# Mutating a minibinder against a cupin domain-containing protein

Our target was a cupin domain-containing protein from Pseudomonadota.

Target sequence: MFTIERRTWRAKGGRHVSKIGPLPVLPAPTYAAEYLRSVFAPGMMAPLHVHSGPEAFYAVSGDTCLETPDGVQRGRGPGNSLVIRGGPPMLLMATGKEPRRGFALILHDASQPPTTLIHDWHPQGLCERGRAADRSRRD

Starting binder: DIWVYLDELFGIPDFSDIDPSDPEEMREYAEKAKEFKEKLLKELKEEDPDAKISITIGAANIGGVIIEIIRIIIR

Every structure and binding effect here was predicted by computation, not measured in a laboratory.

## V4Q

We began with Val4, in the binder's first strand. The starting design had no reliable pose, so we could assign it no contacts. With V4Q, the binder's predicted hold on the target loosened. The pose stayed uncertain, leaving no contacts to explain why.

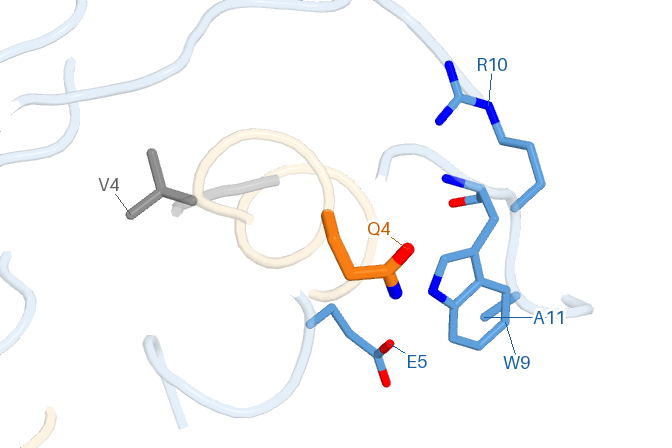
V4Q near target Trp9 and Arg10, with the old binder overlaid on the new pose (old side chain gray, new orange, target residues blue). Throughout, dashed lines are the polar contacts of just the one model drawn; the description keeps to bonds found in a majority of the models.

## G63A, I66M and I69V

Binder Gly63 lay in a loop, and Ile66 and Ile69 in the third strand, all without known contacts. In the model, this variant behaved as the starting design's equal. No dependable pose emerged, and we kept none of the three.

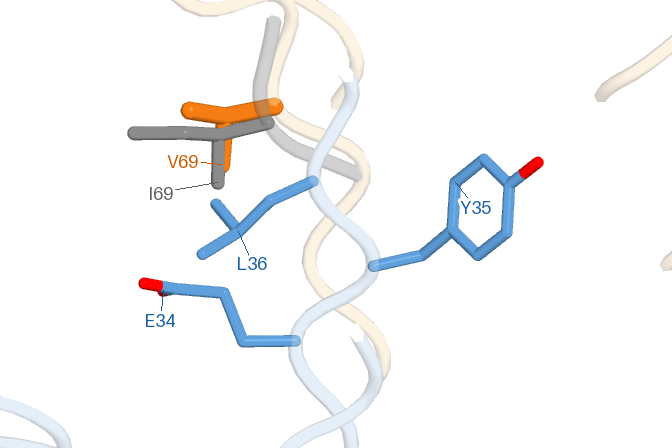
I69V beside target Glu34, Tyr35 and Leu36.

## D7E

Here the binder's first-strand Asp7, its partners also unknown, was lengthened to glutamate. Following D7E, the complex was predicted to be about equally stable. The binder's placement remained unresolved, and we stayed with the start.

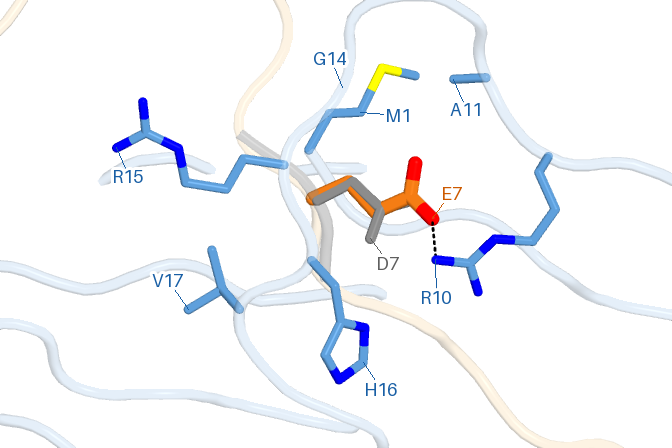
D7E with target Met1, Arg10 and Arg15.

## L6M

Next door, binder Leu6, likewise unplaced, became the more flexible methionine. The L6M mutant was expected to bind about as the starting design did. We again had no trustworthy contacts, and leucine stayed.

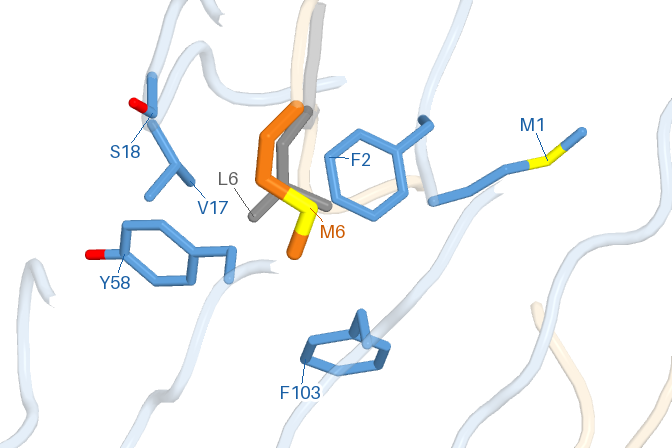
L6M with target Val17, Tyr58 and Phe103.

## I69T

We returned to binder Ile69, still without assigned partners, this time with threonine. I69T appeared beneficial to predicted binding and gave us a new best design.

Now we had a pose, with Thr69 against target Glu34 and Leu36. Threonine suits a strand, as isoleucine does, but its hydroxyl may make it a better neighbor for a charged glutamate.

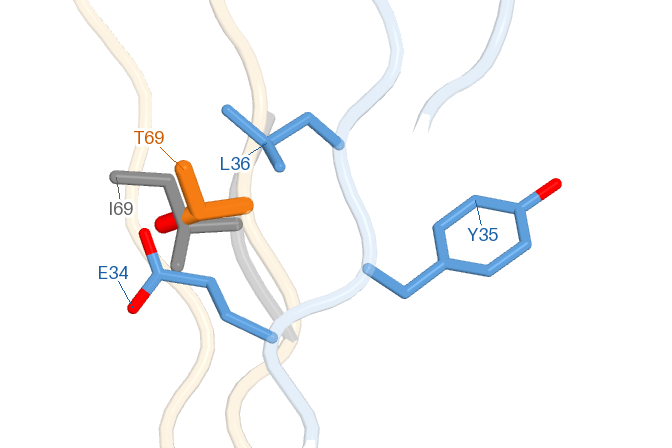
I69T beside target Glu34, Tyr35 and Leu36.

## I72V

Further along that strand, binder Ile72 made a backbone hydrogen bond with target Ala33. With I72V, the modelled hold weakened relative to the best design so far, and the pose became uncertain again. Valine can make the same backbone bond, so side-chain bulk may have mattered. We kept isoleucine.

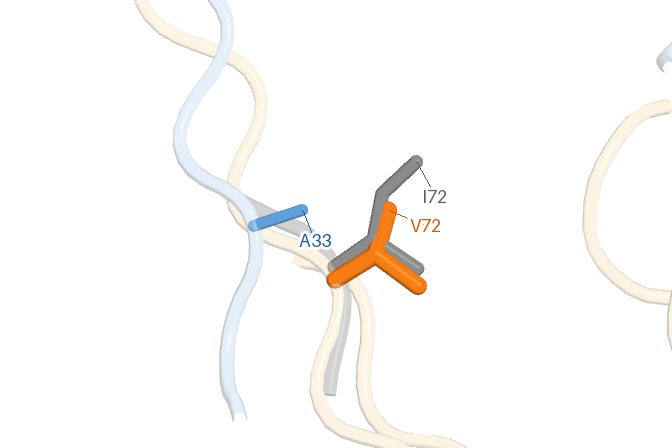
I72V near target Ala33.

## D7E, V65I and I66S

Binder Asp7 now formed a salt bridge with target Arg10 and touched Gly14. In the third strand, Val65 rested on target Phe40, and Ile66 paired its backbone with target Val39. The triple variant behaved as an improved binder in the prediction, and we carried all three forward.

Glu7 lay against target Met1, with backbone hydrogen bonds to Met1 and Tyr35. Ile65 reached target Met44 as well as Phe40, Ser66 kept its pairing, and binder Gly64 gained a backbone bond with target Ala41. Some packing by binder Leu6 and Leu40 was lost. Extra backbone bonding may have helped, but we could not credit any one mutation.

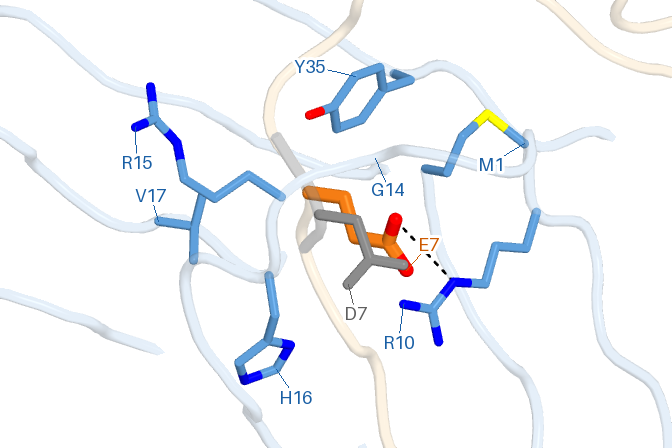
D7E with target Met1, Arg10, Gly14 and Tyr35.

## D14N

Asp14, in a binder loop, leaned on target Arg37. Following D14N, the computed complex was more stable, and this became the best design so far.

Asn14 still touched Arg37, and binder Glu8 picked up target Val17. Removing a negative charge beside an arginine is no obvious gain, and these contacts did not really explain it.

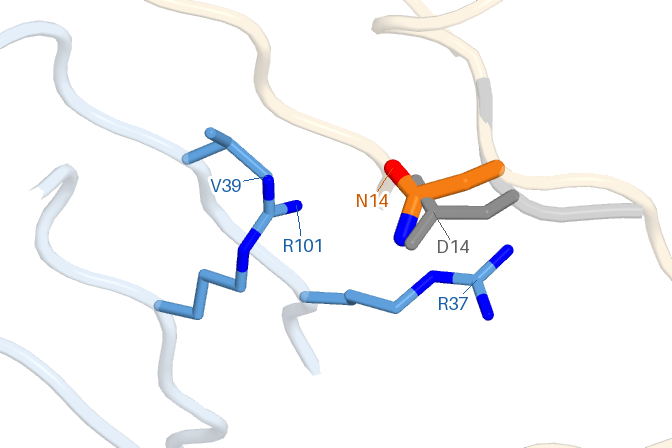
D14N near target Arg37, Val39 and Arg101.

## W3G and I72V

Binder Trp3, just before the first strand, covered target Lys19 through Pro22 and made a backbone bond with Glu5. Binder Ile72 by now also touched target Phe2. The double mutant was expected to bind far less avidly than the best design so far.

Gly3 only grazed target Phe103, Val72 lost Phe2, and binder Ile2 and Val4 lost their backbone bonds to target Leu23 and Ile20. Removing the large ring plausibly freed this end of the binder, although I72V had already hurt alone. We kept neither.

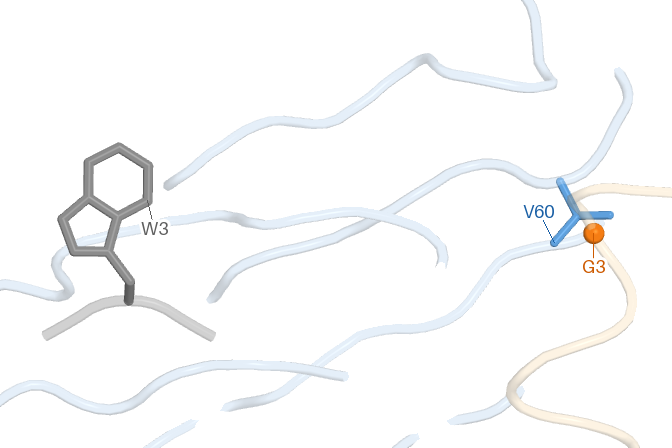
W3G near target Val60, with the old binder overlaid on the new pose.

## E7I

Binder Glu7, in the best design so far, bridged to target Arg10 and touched Met1, Arg15 and His16. E7I appeared detrimental to predicted binding, and we dropped it.

Ile7 kept the backbone pairing with target Met1 and lay against Gly14, Arg15 and His16, but the salt bridge and the bond to Tyr35 were gone. This basic patch probably preferred an acid.

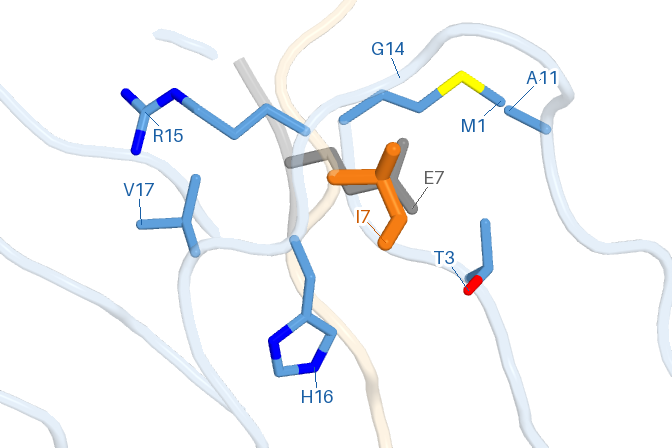
E7I with target Met1, Gly14, Arg15 and His16.

## R71A and I72F

Binder Arg71 merely brushed target Ala33 and Glu34, while Ile72 touched Phe2 and paired with Ala33. With R71A and I72F, the predicted hold tightened, and both joined the best design so far.

Ala71 remained peripheral. Phe72 kept the backbone bond and spread across target Met1, Phe2, Trp9 and Ala33, a nonpolar cluster well suited to an aromatic ring. Binder Phe10 also gained a backbone bond with target Gly13. The ring looked the likelier cause, though this design could not separate the two mutations.

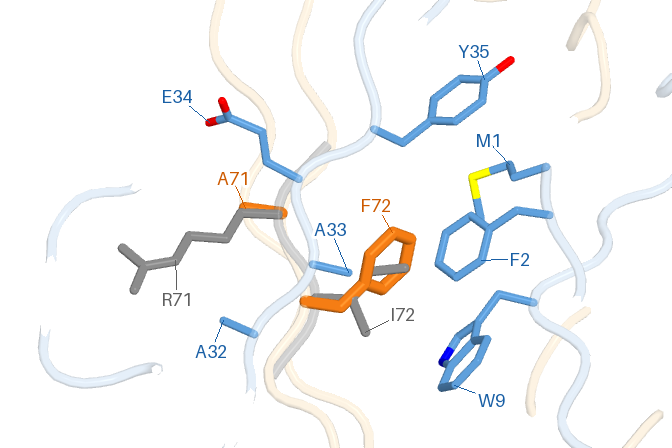
I72F and R71A with target Met1, Phe2, Trp9 and Ala33.

## F72V

Next, binder Phe72, with its contacts to that cluster, became valine. In the model, F72V behaved as a severely compromised binder, so phenylalanine stayed.

Val72 kept the backbone bond with target Ala33 and touched Tyr35, but lost Met1, Phe2 and Trp9. Like I72V, this suggested that valine was too small for the space.

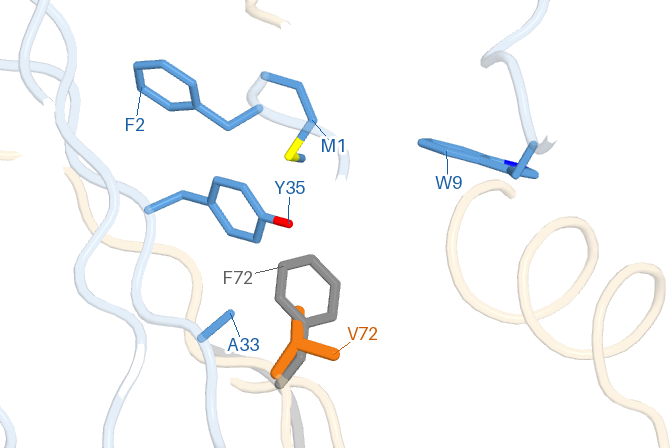
F72V with target Met1, Phe2, Trp9, Ala33 and Tyr35.

## F10E

Binder Phe10, just past the first strand, lay against target Gly13 and Arg15 and shared a backbone bond with Gly13. Following F10E, the predicted complex was much less stable, and we set it aside.

Glu10 found no lasting partner, and binder Leu6 lost target Ile20 and Tyr35. You might expect an acid to suit Arg15, but a flat ring apparently fitted this surface better.

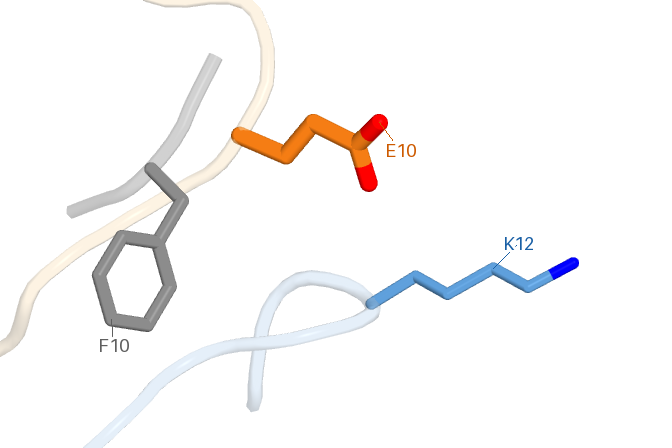
F10E near target Lys12, with the old binder overlaid on the new pose.

## I2H and V4P

Binder Ile2 paired its backbone with target Leu23 and touched Val25. Binder Val4 paired with target Ile20 and nestled against Leu23 and Leu105. This mutant was expected to bind far less avidly than the best design so far, and we kept neither change.

No credible pose remained. Proline lacks the amide hydrogen used in strand pairing, and histidine is more polar than isoleucine, so either could have been responsible.

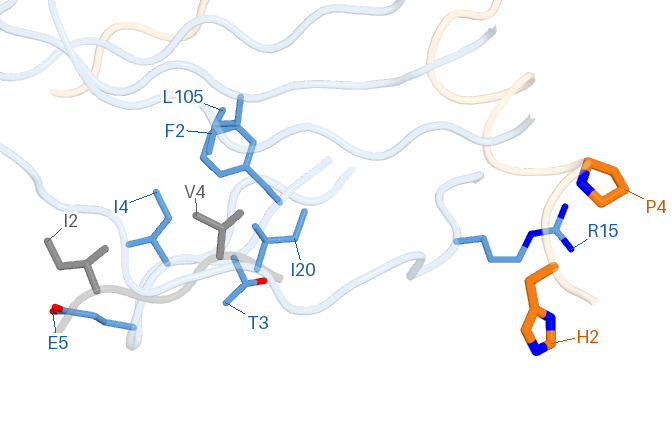
V4P and I2H with target Phe2, Ile20 and Leu105, the variant overlaid on the earlier design's pose.

## I12M

In the loop, binder Ile12 met target Arg37 through packing and a backbone hydrogen bond. I12M appeared unfavorable for computed binding and was not retained.

Met12 kept both interactions and added target Tyr35, but binder Ile70, Phe72 and Ile74 lost target Met1, Trp9 and Tyr31, respectively. Perhaps the longer side chain nudged the third strand out of place.

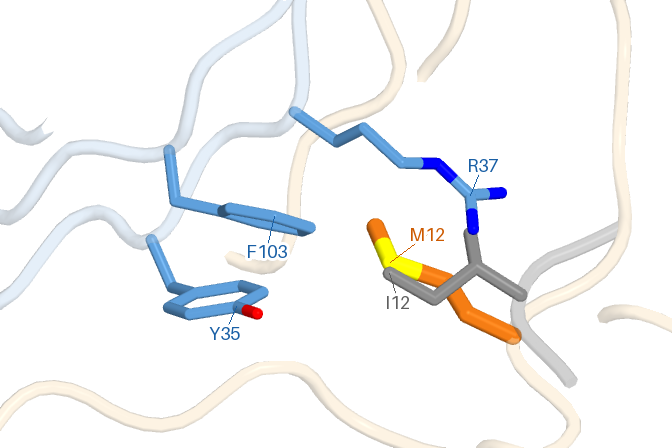
I12M with target Tyr35, Arg37 and Phe103.

## A71R

Binder Ala71, in only glancing contact with target Ala33 and Glu34, reverted to arginine. With A71R, the predicted hold was essentially unchanged, and alanine stayed.

Arg71 hydrogen-bonded to the backbone of target Ala110, to no evident benefit. That pointed to Phe72 as the source of the earlier paired gain.

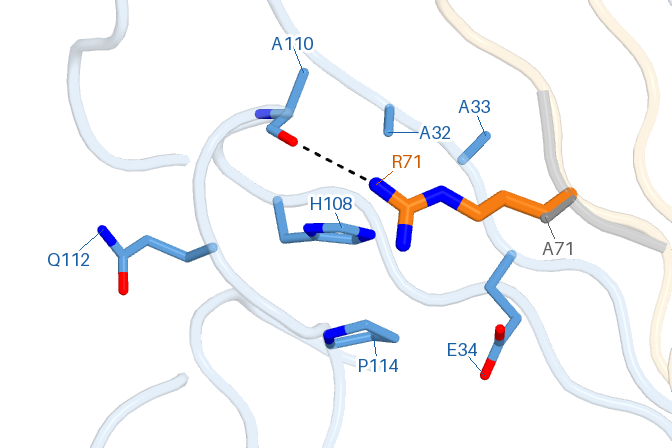
A71R with target Ala33, Glu34 and Ala110.

## I70V and F72V

Binder Ile70 touched target Met1 and Tyr35 and paired with the latter's backbone, while Phe72 occupied its nonpolar cluster. The double variant behaved as a much poorer binder in the prediction and was discarded.

Both valines kept only their backbone bonds, and binder Ile74 lost target Tyr31. Strand pairing evidently needed side-chain packing too. Since F72V alone had been so costly, the share of I70V was unclear.

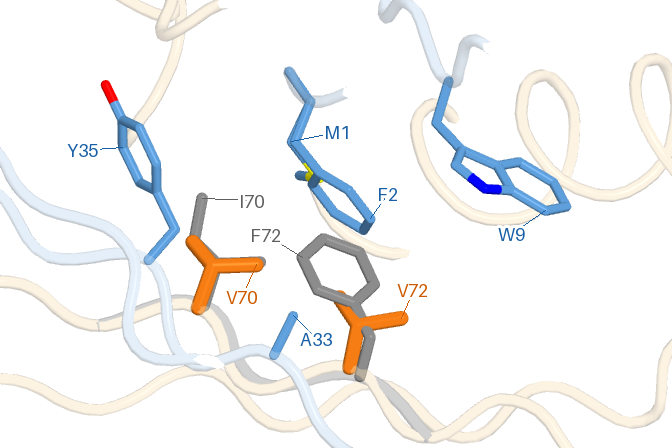
F72V and I70V with target Met1, Phe2, Trp9, Ala33 and Tyr35.

## K34E, I67T and A71R

Lys34, in the binder's first helix, had no persistent target contact. In the third strand, Ile67 skimmed target Leu36 through Ser38, and Ala71 skimmed Ala33 and Glu34. Following these mutations, the modelled complex was less stable, and none was kept.

Glu34 of the binder found no partner, Thr67 touched target Ser38, and Arg71 made only light contacts. Binder Leu44, Ile70 and Ile74 each lost some packing. A71R alone had been neutral, so suspicion fell on the other two, without singling out either.

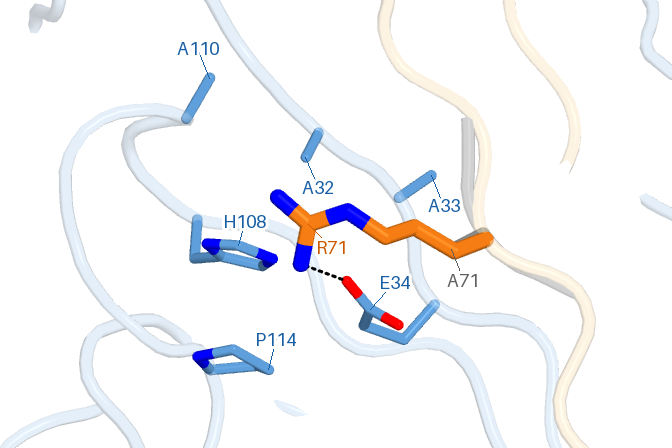
A71R with target Ala33, Glu34, His108 and Ala110.

## What this target wanted

The best design overall carried D7E, D14N, V65I, I66S, I69T, R71A and I72F. It had a confident modelled interface and was predicted to bind far better than the start.

Final binder: DIWVYLEELFGIPNFSDIDPSDPEEMREYAEKAKEFKEKLLKELKEEDPDAKISITIGAANIGGISIETIAFIIR

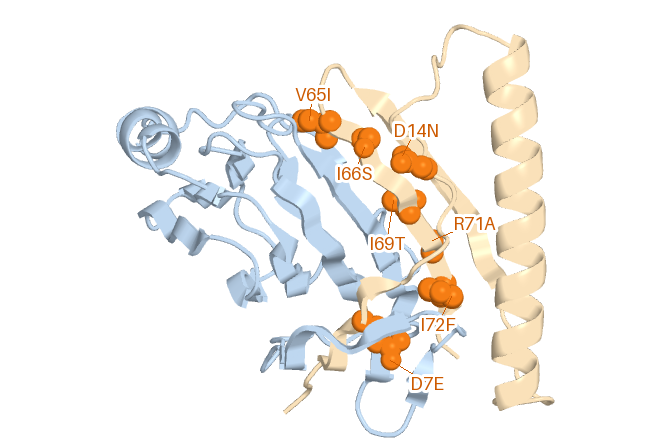
The final complex, with the target pale blue, the binder pale orange and the mutated side chains as orange spheres.

The predictions favored two stretches of backbone pairing. Binder residues 2 to 10 bonded to the target at Met1 and Thr3 and from Gly13 to Leu23, while residues 64 to 74 ran along target Tyr31 to Ala41.

Among the binder's side chains, the clearest preferences were an aromatic at 72 for target Met1, Phe2 and Trp9, a ring at 10 against Gly13 and Arg15, and an acid at 7 near Arg10. Threonine was favored at 69, isoleucine at 12 and asparagine at 14, while 71 accepted alanine or arginine. Binder Ile2, Trp3, Val4, Leu6, Ile65, Ile70 and Ile74 supplied further nonpolar packing, though their individual contributions to that interface were not isolated.

The predictions argued against valine at 72, glutamate at 10, isoleucine at 7 and methionine at 12. Less directly, they warned against removing the ring at 3 or putting glutamine or proline at 4.